Mutations in a minibinder against a DUF2258 protein

The target is a DUF2258 domain-containing protein from unclassified Candidatus Bathyarchaeota.

Target sequence: MEVLFGGGYTPTEKVELRTGVIPAALYANKLRKVALAIFRDKVPRDIVLRDVAKLNQMLYRRLVEELKLSKGDFIRITVKAAYDEDKGEIVFDEPNIERLVFESDVKKMYESRVKELEEKLRKLEEERDSYRRELETLKERVREARRKIEEILNFQLSS

Starting binder sequence: DDEDGFFFFILEDGEVKQISLKEIREEHQEWLEEMREAGIEVTEEEENFLEFFNAYLAEYLEEQQ

Co-folded model of the target and the binder:
Amino acid sequence: MEVLFGGGYTPTEKVELRTGVIPAALYANKLRKVALAIFRDKVPRDIVLRDVAKLNQMLYRRLVEELKLSKGDFIRITVKAAYDEDKGEIVFDEPNIERLVFESDVKKMYESRVKELEEKLRKLEEERDSYRRELETLKERVREARRKIEEILNFQLSS
Amino acid sequence: DDEDGFFFFILEDGEVKQISLKEIREEHQEWLEEMREAGIEVTEEEENFLEFFNAYLAEYLEEQQ
């Protein structure tokens, strides 16, 4: 018989850590402070600091490698988290990262997407035209076969 | 000068959404209040984020012409 109370009191409901819109340079400090506030009285401070540090290290790679952010960029990060009492750790879902962009960036992005879709459409049209040609070839072969069968039947009936 | 009338574009995994200046400021004020209630100190940079945002806003307005 184990001493864990009812399998341990573990909140099944996730909490949401939010930075709001901030300069990219401030993300780690703001996430740490939000986590300390939300998990105060629920999770030991050293566990909060340890596990948020792991989250922030992963986020740093995403911000640097995927988004290539600079000091002038503004972002918003949202992460769902829950404390797992059995493991003594905070579990984080995949973070959501949003970035402020200019209208010119939006236009470039949509123009790039339109070009991409036009290329896919062109490829699909080529495939359709290829299948259409194959179908016409098959139709002609069927017509020839029918014609030959009719010639055979007509010859037999007239004889 | 209506903050509800100012919107910015915000990008999430290839999806473009809008966010108002009012929402940005309200989220920041809520965060400051949460820190005060939790007894967690904030840095000058964190408290004055609008000063850093002003440079972005000026560039944003320039791009909107």
């Amino acid at each position: 018989m184990e001493v864990l109370f009812g399998g341990g009191y573990t909140p099944t409901e996730k909490v949401e850590l939010r930075t709001g819109v901030i300069p990219a340079a401030l993300y780690a400090n703001k996430l740490r402070k939000v986590a300390l506030a939300i998990f105060r009285d629920k999770v030991p401070r050293d566990i909060v600091l340890r596990d948020v540090a792991k989250l922030n290290q992963m986020l740093y790679r995403r911000l640097v490698e995927e988004l290539k952010l600079s000091k002038g960029d503004f972002i918003r990060i949202t992460v769902k988290a829950a404390y797992d009492e059995d493991k003594g750790e905070i579990v984080f879902d995949e973070p959501n990262i949003e970035r402020l962009v200019f209208e010119s960036d939006v236009k470039k992005m949509y123009e790039s997407r339109v070009k991409e879709l036009e290329e896919k459409l062109r490829k699909l049209e080529e495939e359709r035209d290829s299948y259409r040609r194959e179908l016409e070839t098959l139709k002609e072969r069927v017509r020839e076969a029918r014609r030959k069968i009719e010639e055979i039947l007509n010859f037999q009936l007239s004889s | 000068d209506d903050e509800d009338g100012f919107f910015f574009f915000i990008l999430e995994d290839g999806e473009v959404k809008q966010i108002s200046l009012k929402e940005i400021r309200e989220e920041h004020q809520e965060w400051l209040e949460e820190m005060r209630e939790a007894g967690i100190e904030v840095t000058e940079e964190e408290e004055n984020f609008l000063e850093f945002f002003n440079a972005y806003l000026a560039e944003y307005l320039e791009e909107q012409q």

All structures and binding effects described here are computed predictions, not measurements.

In round 1, V16I/H28N/Y56F, engineered into the starting design, is predicted to preserve binding. In strand 2, the larger I16 keeps target V106 and adds Y110, while F56 in helix 2 keeps target F74 and F102 but loses L100. Position 28 in helix 1 only grazes target K30 either way. The starting design remains the current lead.

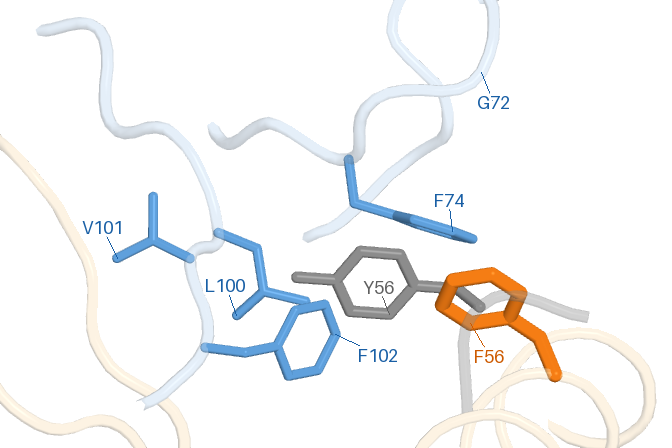
Y56F is shown near target F74, L100 and F102, with the old side chain gray, the new one orange and target residues blue. Dashes in these pictures mark polar contacts in a single prediction; a bond that most other predictions lack is treated as absent in the text.

In round 2, were the binder to take on I40D/E45M, the expected result would be a large loss of binding. Loop residue I40 rests against target K33, L36 and A37, whereas aspartate keeps only A37 and forms a salt bridge with target R40. M45 retains the contact with target L26. The new charge pair may be a poor substitute for nonpolar packing, and the variant is dropped.

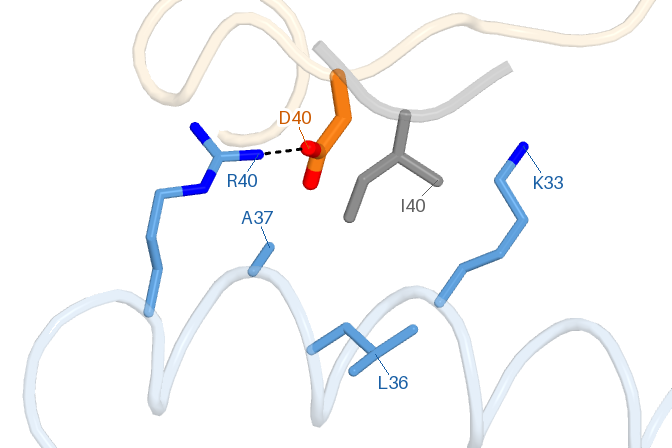
I40D is shown with target K33, L36, A37 and R40.

Round 3 tests I10L/I19T/Y56F, and predicted affinity is flat. In strand 1, I10 lies against target E98, R99 and L100, but L10 makes a backbone hydrogen bond with R99 and meets V101 and M109. Those contacts previously belonged to binder L11, suggesting that the strand can slip by one residue. T19 stays peripheral, F56 again loses target L100, and the current lead stands.

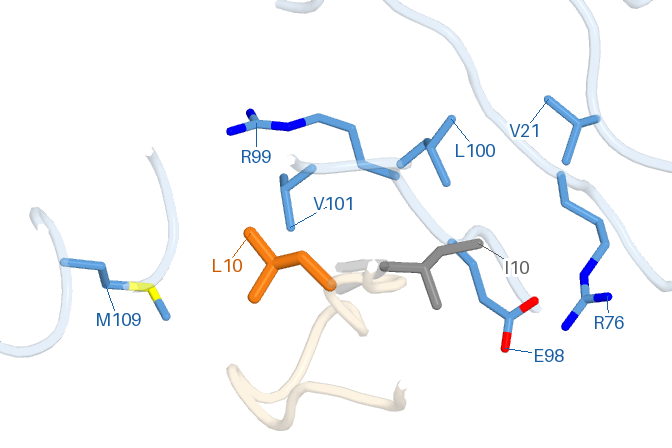
I10L is shown with target E98, R99, L100, V101 and M109.

In round 4, F9L/Y56F, built into the current lead, preserves modelled binding. F9 pairs with the backbone of target V101 and touches E103 and V106, whereas L9 sits against target E98 and L100, again suggesting a slipped strand. F56 keeps its aromatic partners, and neither mutation is retained.

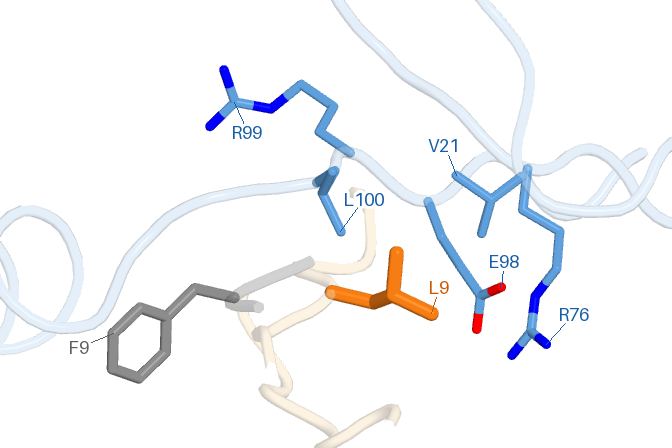
F9L is shown near target E98, R99 and L100, with the old binder laid onto the new pose.

In round 5, were the binder to adopt F8Y/L11N/R25Y, predicted binding would improve. F8 only brushes target L100, but Y8 takes over the backbone pairing with V101 and the packing against E103 and V106. N11 gives up leucine's contacts for a hydrogen bond to target N96, and position 25 has no stable partner before or after. A polar residue at 11 may favor the shifted strand register, although no mutation is tested alone. This variant becomes the current lead.

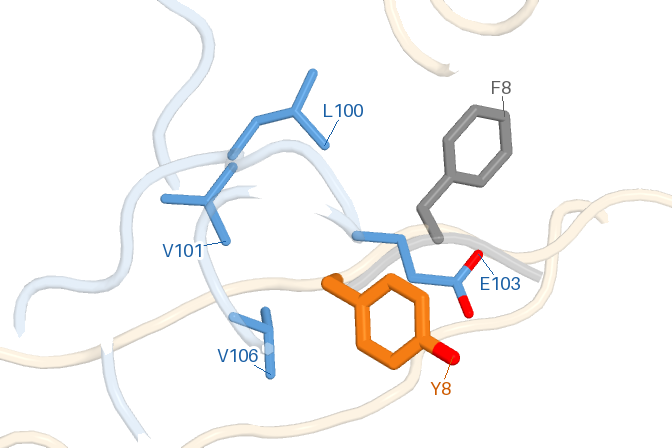
F8Y is shown with target L100, V101, E103 and V106.

Round 6 introduces E23L/M35I, and computed affinity is level. In helix 1, L23 loses the salt bridge to target R76, while I35 covers target K33 and V34 as methionine does. That bridge appears dispensable, and position 35 seems to accept another hydrophobic residue. The current lead is unchanged.

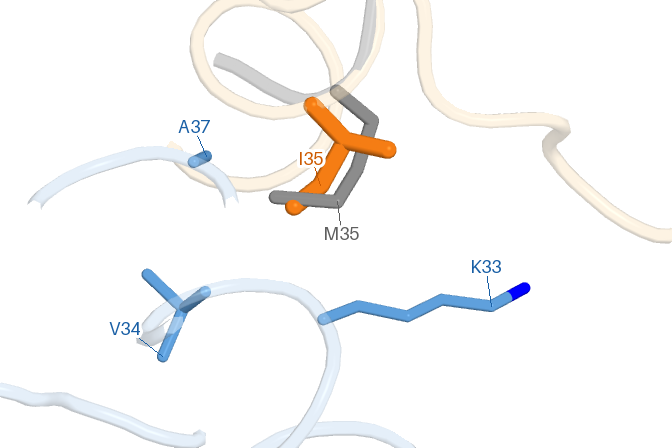
M35I is shown with target K33, V34 and A37.

In round 7, N11K/M35E, engineered into the current lead, greatly loosens predicted binding. K11 loses the hydrogen bond to target N96, E35 trades packing against target K33 and V34 for a salt bridge with K30, and the binder shifts. Because the N96 bond also disappears in round 6 without penalty, lost hydrophobic contact at 35 is the likelier cause. Both mutations are discarded.

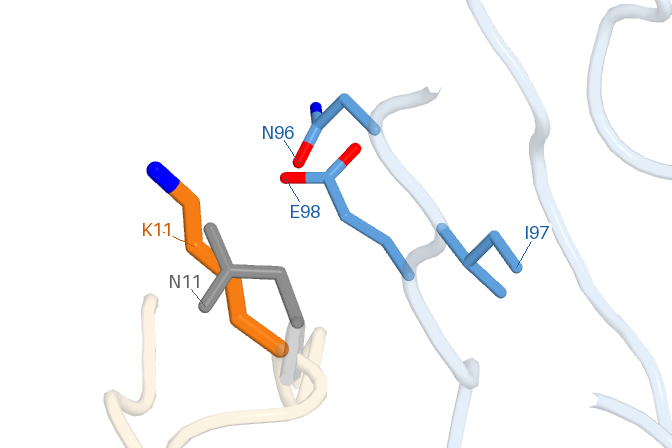
N11K is shown with target N96, I97 and E98.

In round 8, were the binder to carry E12I/W31E, a large loss of binding would be expected. Loop residue 12 loses its salt bridge to target R62 and its contacts with L67 and I97, lying instead against R62 and E66. E31 pairs with target R18, abandoning the K30, K33 and V34 surface that tryptophan's broad ring covers. Either loss could account for the result, and neither mutation is kept.

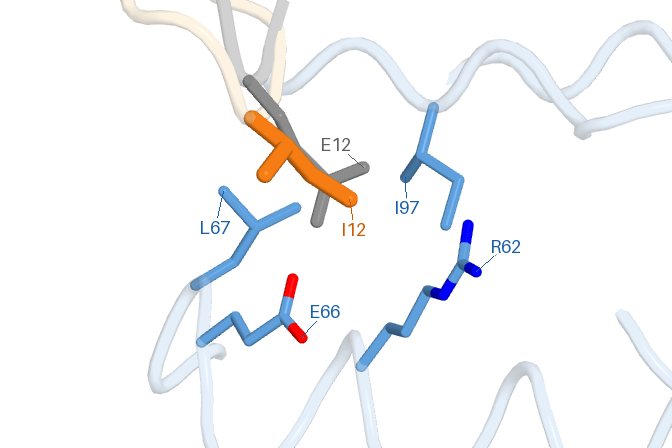
E12I is shown with target R62, E66, L67 and I97.

Round 9 examines Y8F/I10L, and predicted affinity holds steady. Both residues keep their backbone bonds, to target V101 and R99 respectively, and most of their packing. The tyrosine hydroxyl therefore seems unnecessary for the gain in round 5. The current lead keeps Y8 and I10.

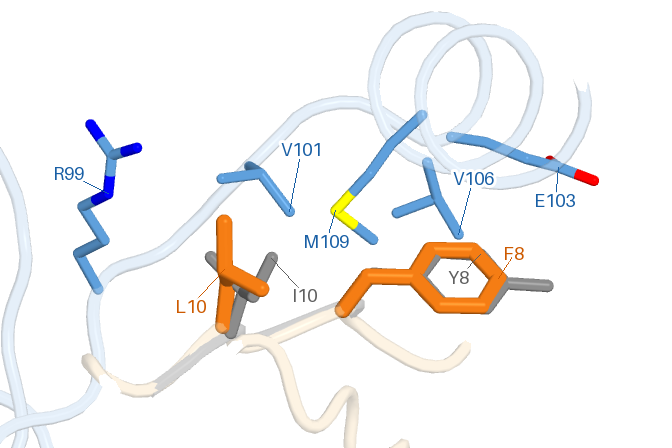
Y8F/I10L is shown with target R99, V101, E103, V106 and M109.

In round 10, E30R/Y56F, placed in the current lead, preserves computed binding. E30 in helix 1 scarcely reaches target R18 and R30 has no lasting contact, which may explain why charge reversal is tolerated. F56 keeps target F74 and adds L100 without evident benefit, so the pair is not adopted.

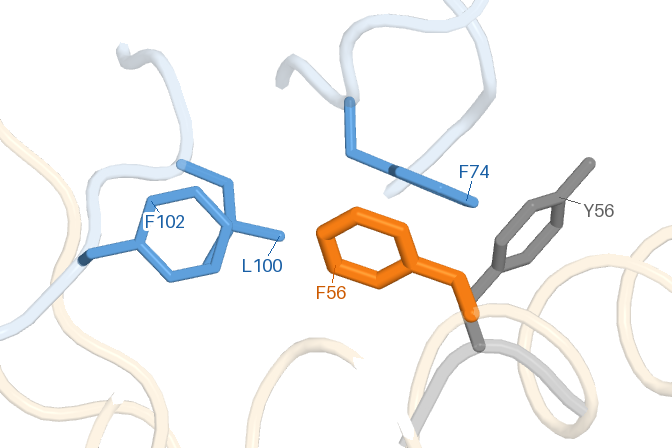
Y56F is shown with target F74, L100 and F102.

In round 11, were the binder to acquire I10W/E27Q, predicted binding would fall sharply. W10 keeps the backbone bond to target R99 and reaches Y110, but neighboring binder F9 loses target I75 and R99. In helix 1, Q27 reduces a salt bridge with target R76 to a hydrogen bond and loses contact with G20. Excess bulk, lost charge or both may be responsible, and the current lead stays.

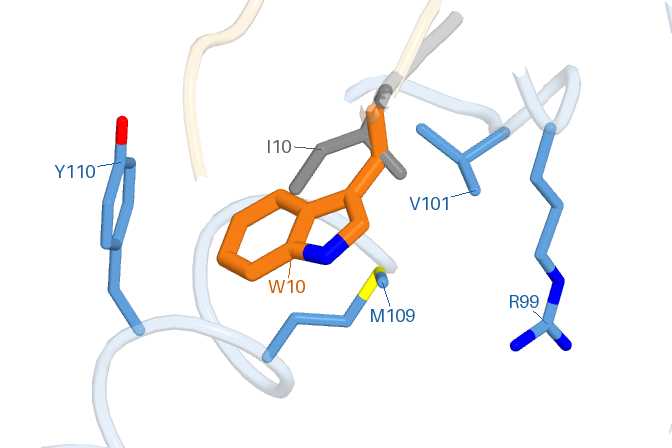
I10W is shown with target R99, V101, M109 and Y110.

Round 12 tests E41D/E45R/F53Y, and predicted affinity is far down. In the current lead, loop residue E41 bonds to target K33 through its backbone, while in helix 2, E45 skims target L26 and F53 meets target F74. The variant cannot be placed reliably, so its contacts cannot explain the loss. It is set aside.

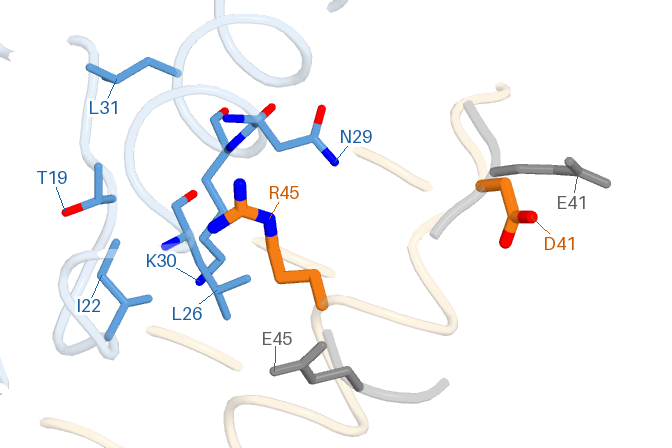
E41D/E45R is shown near target L26, N29 and K30, with the variant laid onto the earlier design's pose.

In round 13, F9L/H28N, engineered into the current lead, tightens predicted binding. The smaller L9 keeps target E98 and L100 while releasing V21, I75 and R99. Where histidine makes little contact, the N28 amide hydrogen bonds to target K30 and the backbone of V21, a plausible source of the gain. Both mutations appeared in neutral combinations on the starting design, so their value may depend on context. This variant becomes the current lead.

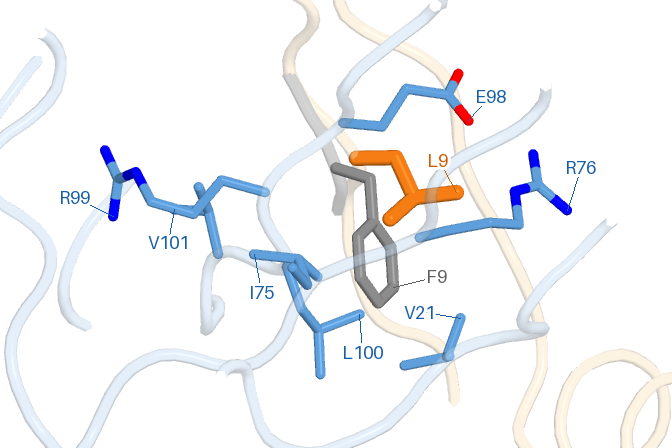
F9L is shown with target V21, I75, E98, R99 and L100.

In round 14, were the binder to take on V16I/I24V/F52D, essentially no change in binding would be expected. I16 gains contact with target Y110, and the shorter V24 still reaches target V21. Position 52 has no consistent partner as either residue, probably explaining its tolerance of charge. None is carried forward.

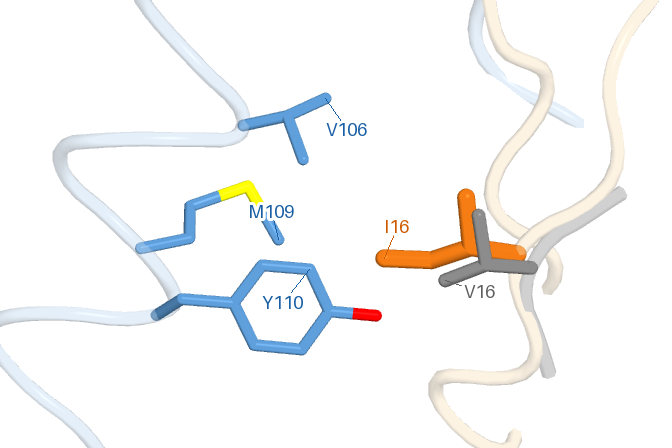
V16I is shown with target V106, M109 and Y110.

Round 15 introduces L9W/I19Y/W31E, and computed affinity drops steeply. The mutations enlarge L9, which lies against target E98 and L100, enlarge the peripheral I19, and remove the ring covering target K30, K33 and V34. No reliable pose emerges, so the cause is uncertain, though W31E also features in the loss in round 8. The current lead stands.

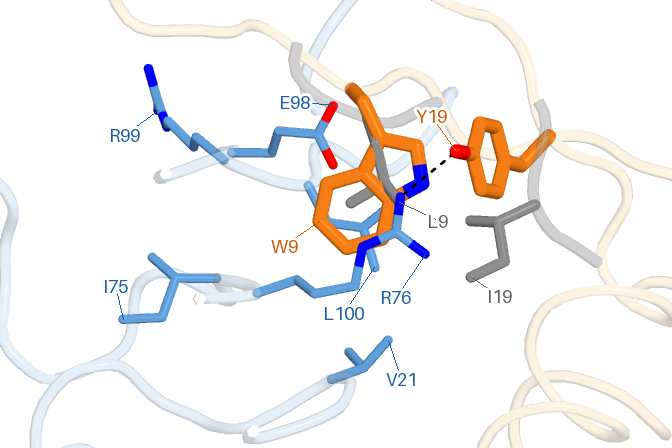
L9W/I19Y is shown with target V21, R76, E98 and L100.

In round 16, L9Y/I10F/Y60F, built into the current lead, greatly loosens modelled binding. Y9 hydrogen bonds to target R76 but leaves L100. F10 loses the backbone bond to target R99 and the packing against V101, touching M109 instead. In helix 2, F60 keeps target F102 and adds F74, so disrupted strand pairing is the more plausible cause. The variant is rejected.

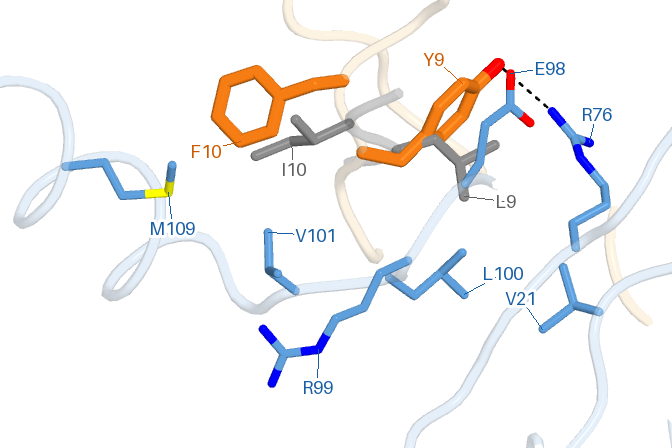
L9Y/I10F is shown with target R76, E98, R99, L100, V101 and M109.

The best design overall comes from round 13. It carries F8Y/F9L/L11N/R25Y/H28N, has a confidently modelled interface and is predicted to bind better than the starting design.

Final binder sequence: DDEDGFFYLINEDGEVKQISLKEIYEENQEWLEEMREAGIEVTEEEENFLEFFNAYLAEYLEEQQ

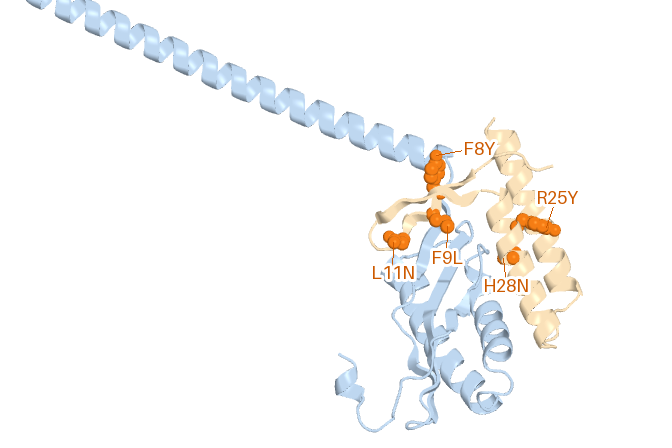
The final complex is shown with the target pale blue, the binder pale orange and side chains that differ from the start as orange spheres.

Against this target, the predictions favor a binder strand whose positions 8 and 10 pair with the backbone of target V101 and R99. That strand suits an aromatic residue at 8, leucine at 9, isoleucine or leucine at 10 and asparagine at 11. They also favor hydrophobic binder residues W31, M35 (or isoleucine) and I40 over the target helix from K30 to A37, with binder aromatics F53, Y56 and Y60 around target F74 and F102. Polar support comes from binder E12 and E27, paired with target R62 and R76, and from binder N28 between target V21 and K30. Because mutations come in groups, the cautions are inferences: avoid acidic residues at binder positions 31, 35 and 40, aromatics at 10, tyrosine or tryptophan at 9, and removal of the charges at 12 and 27.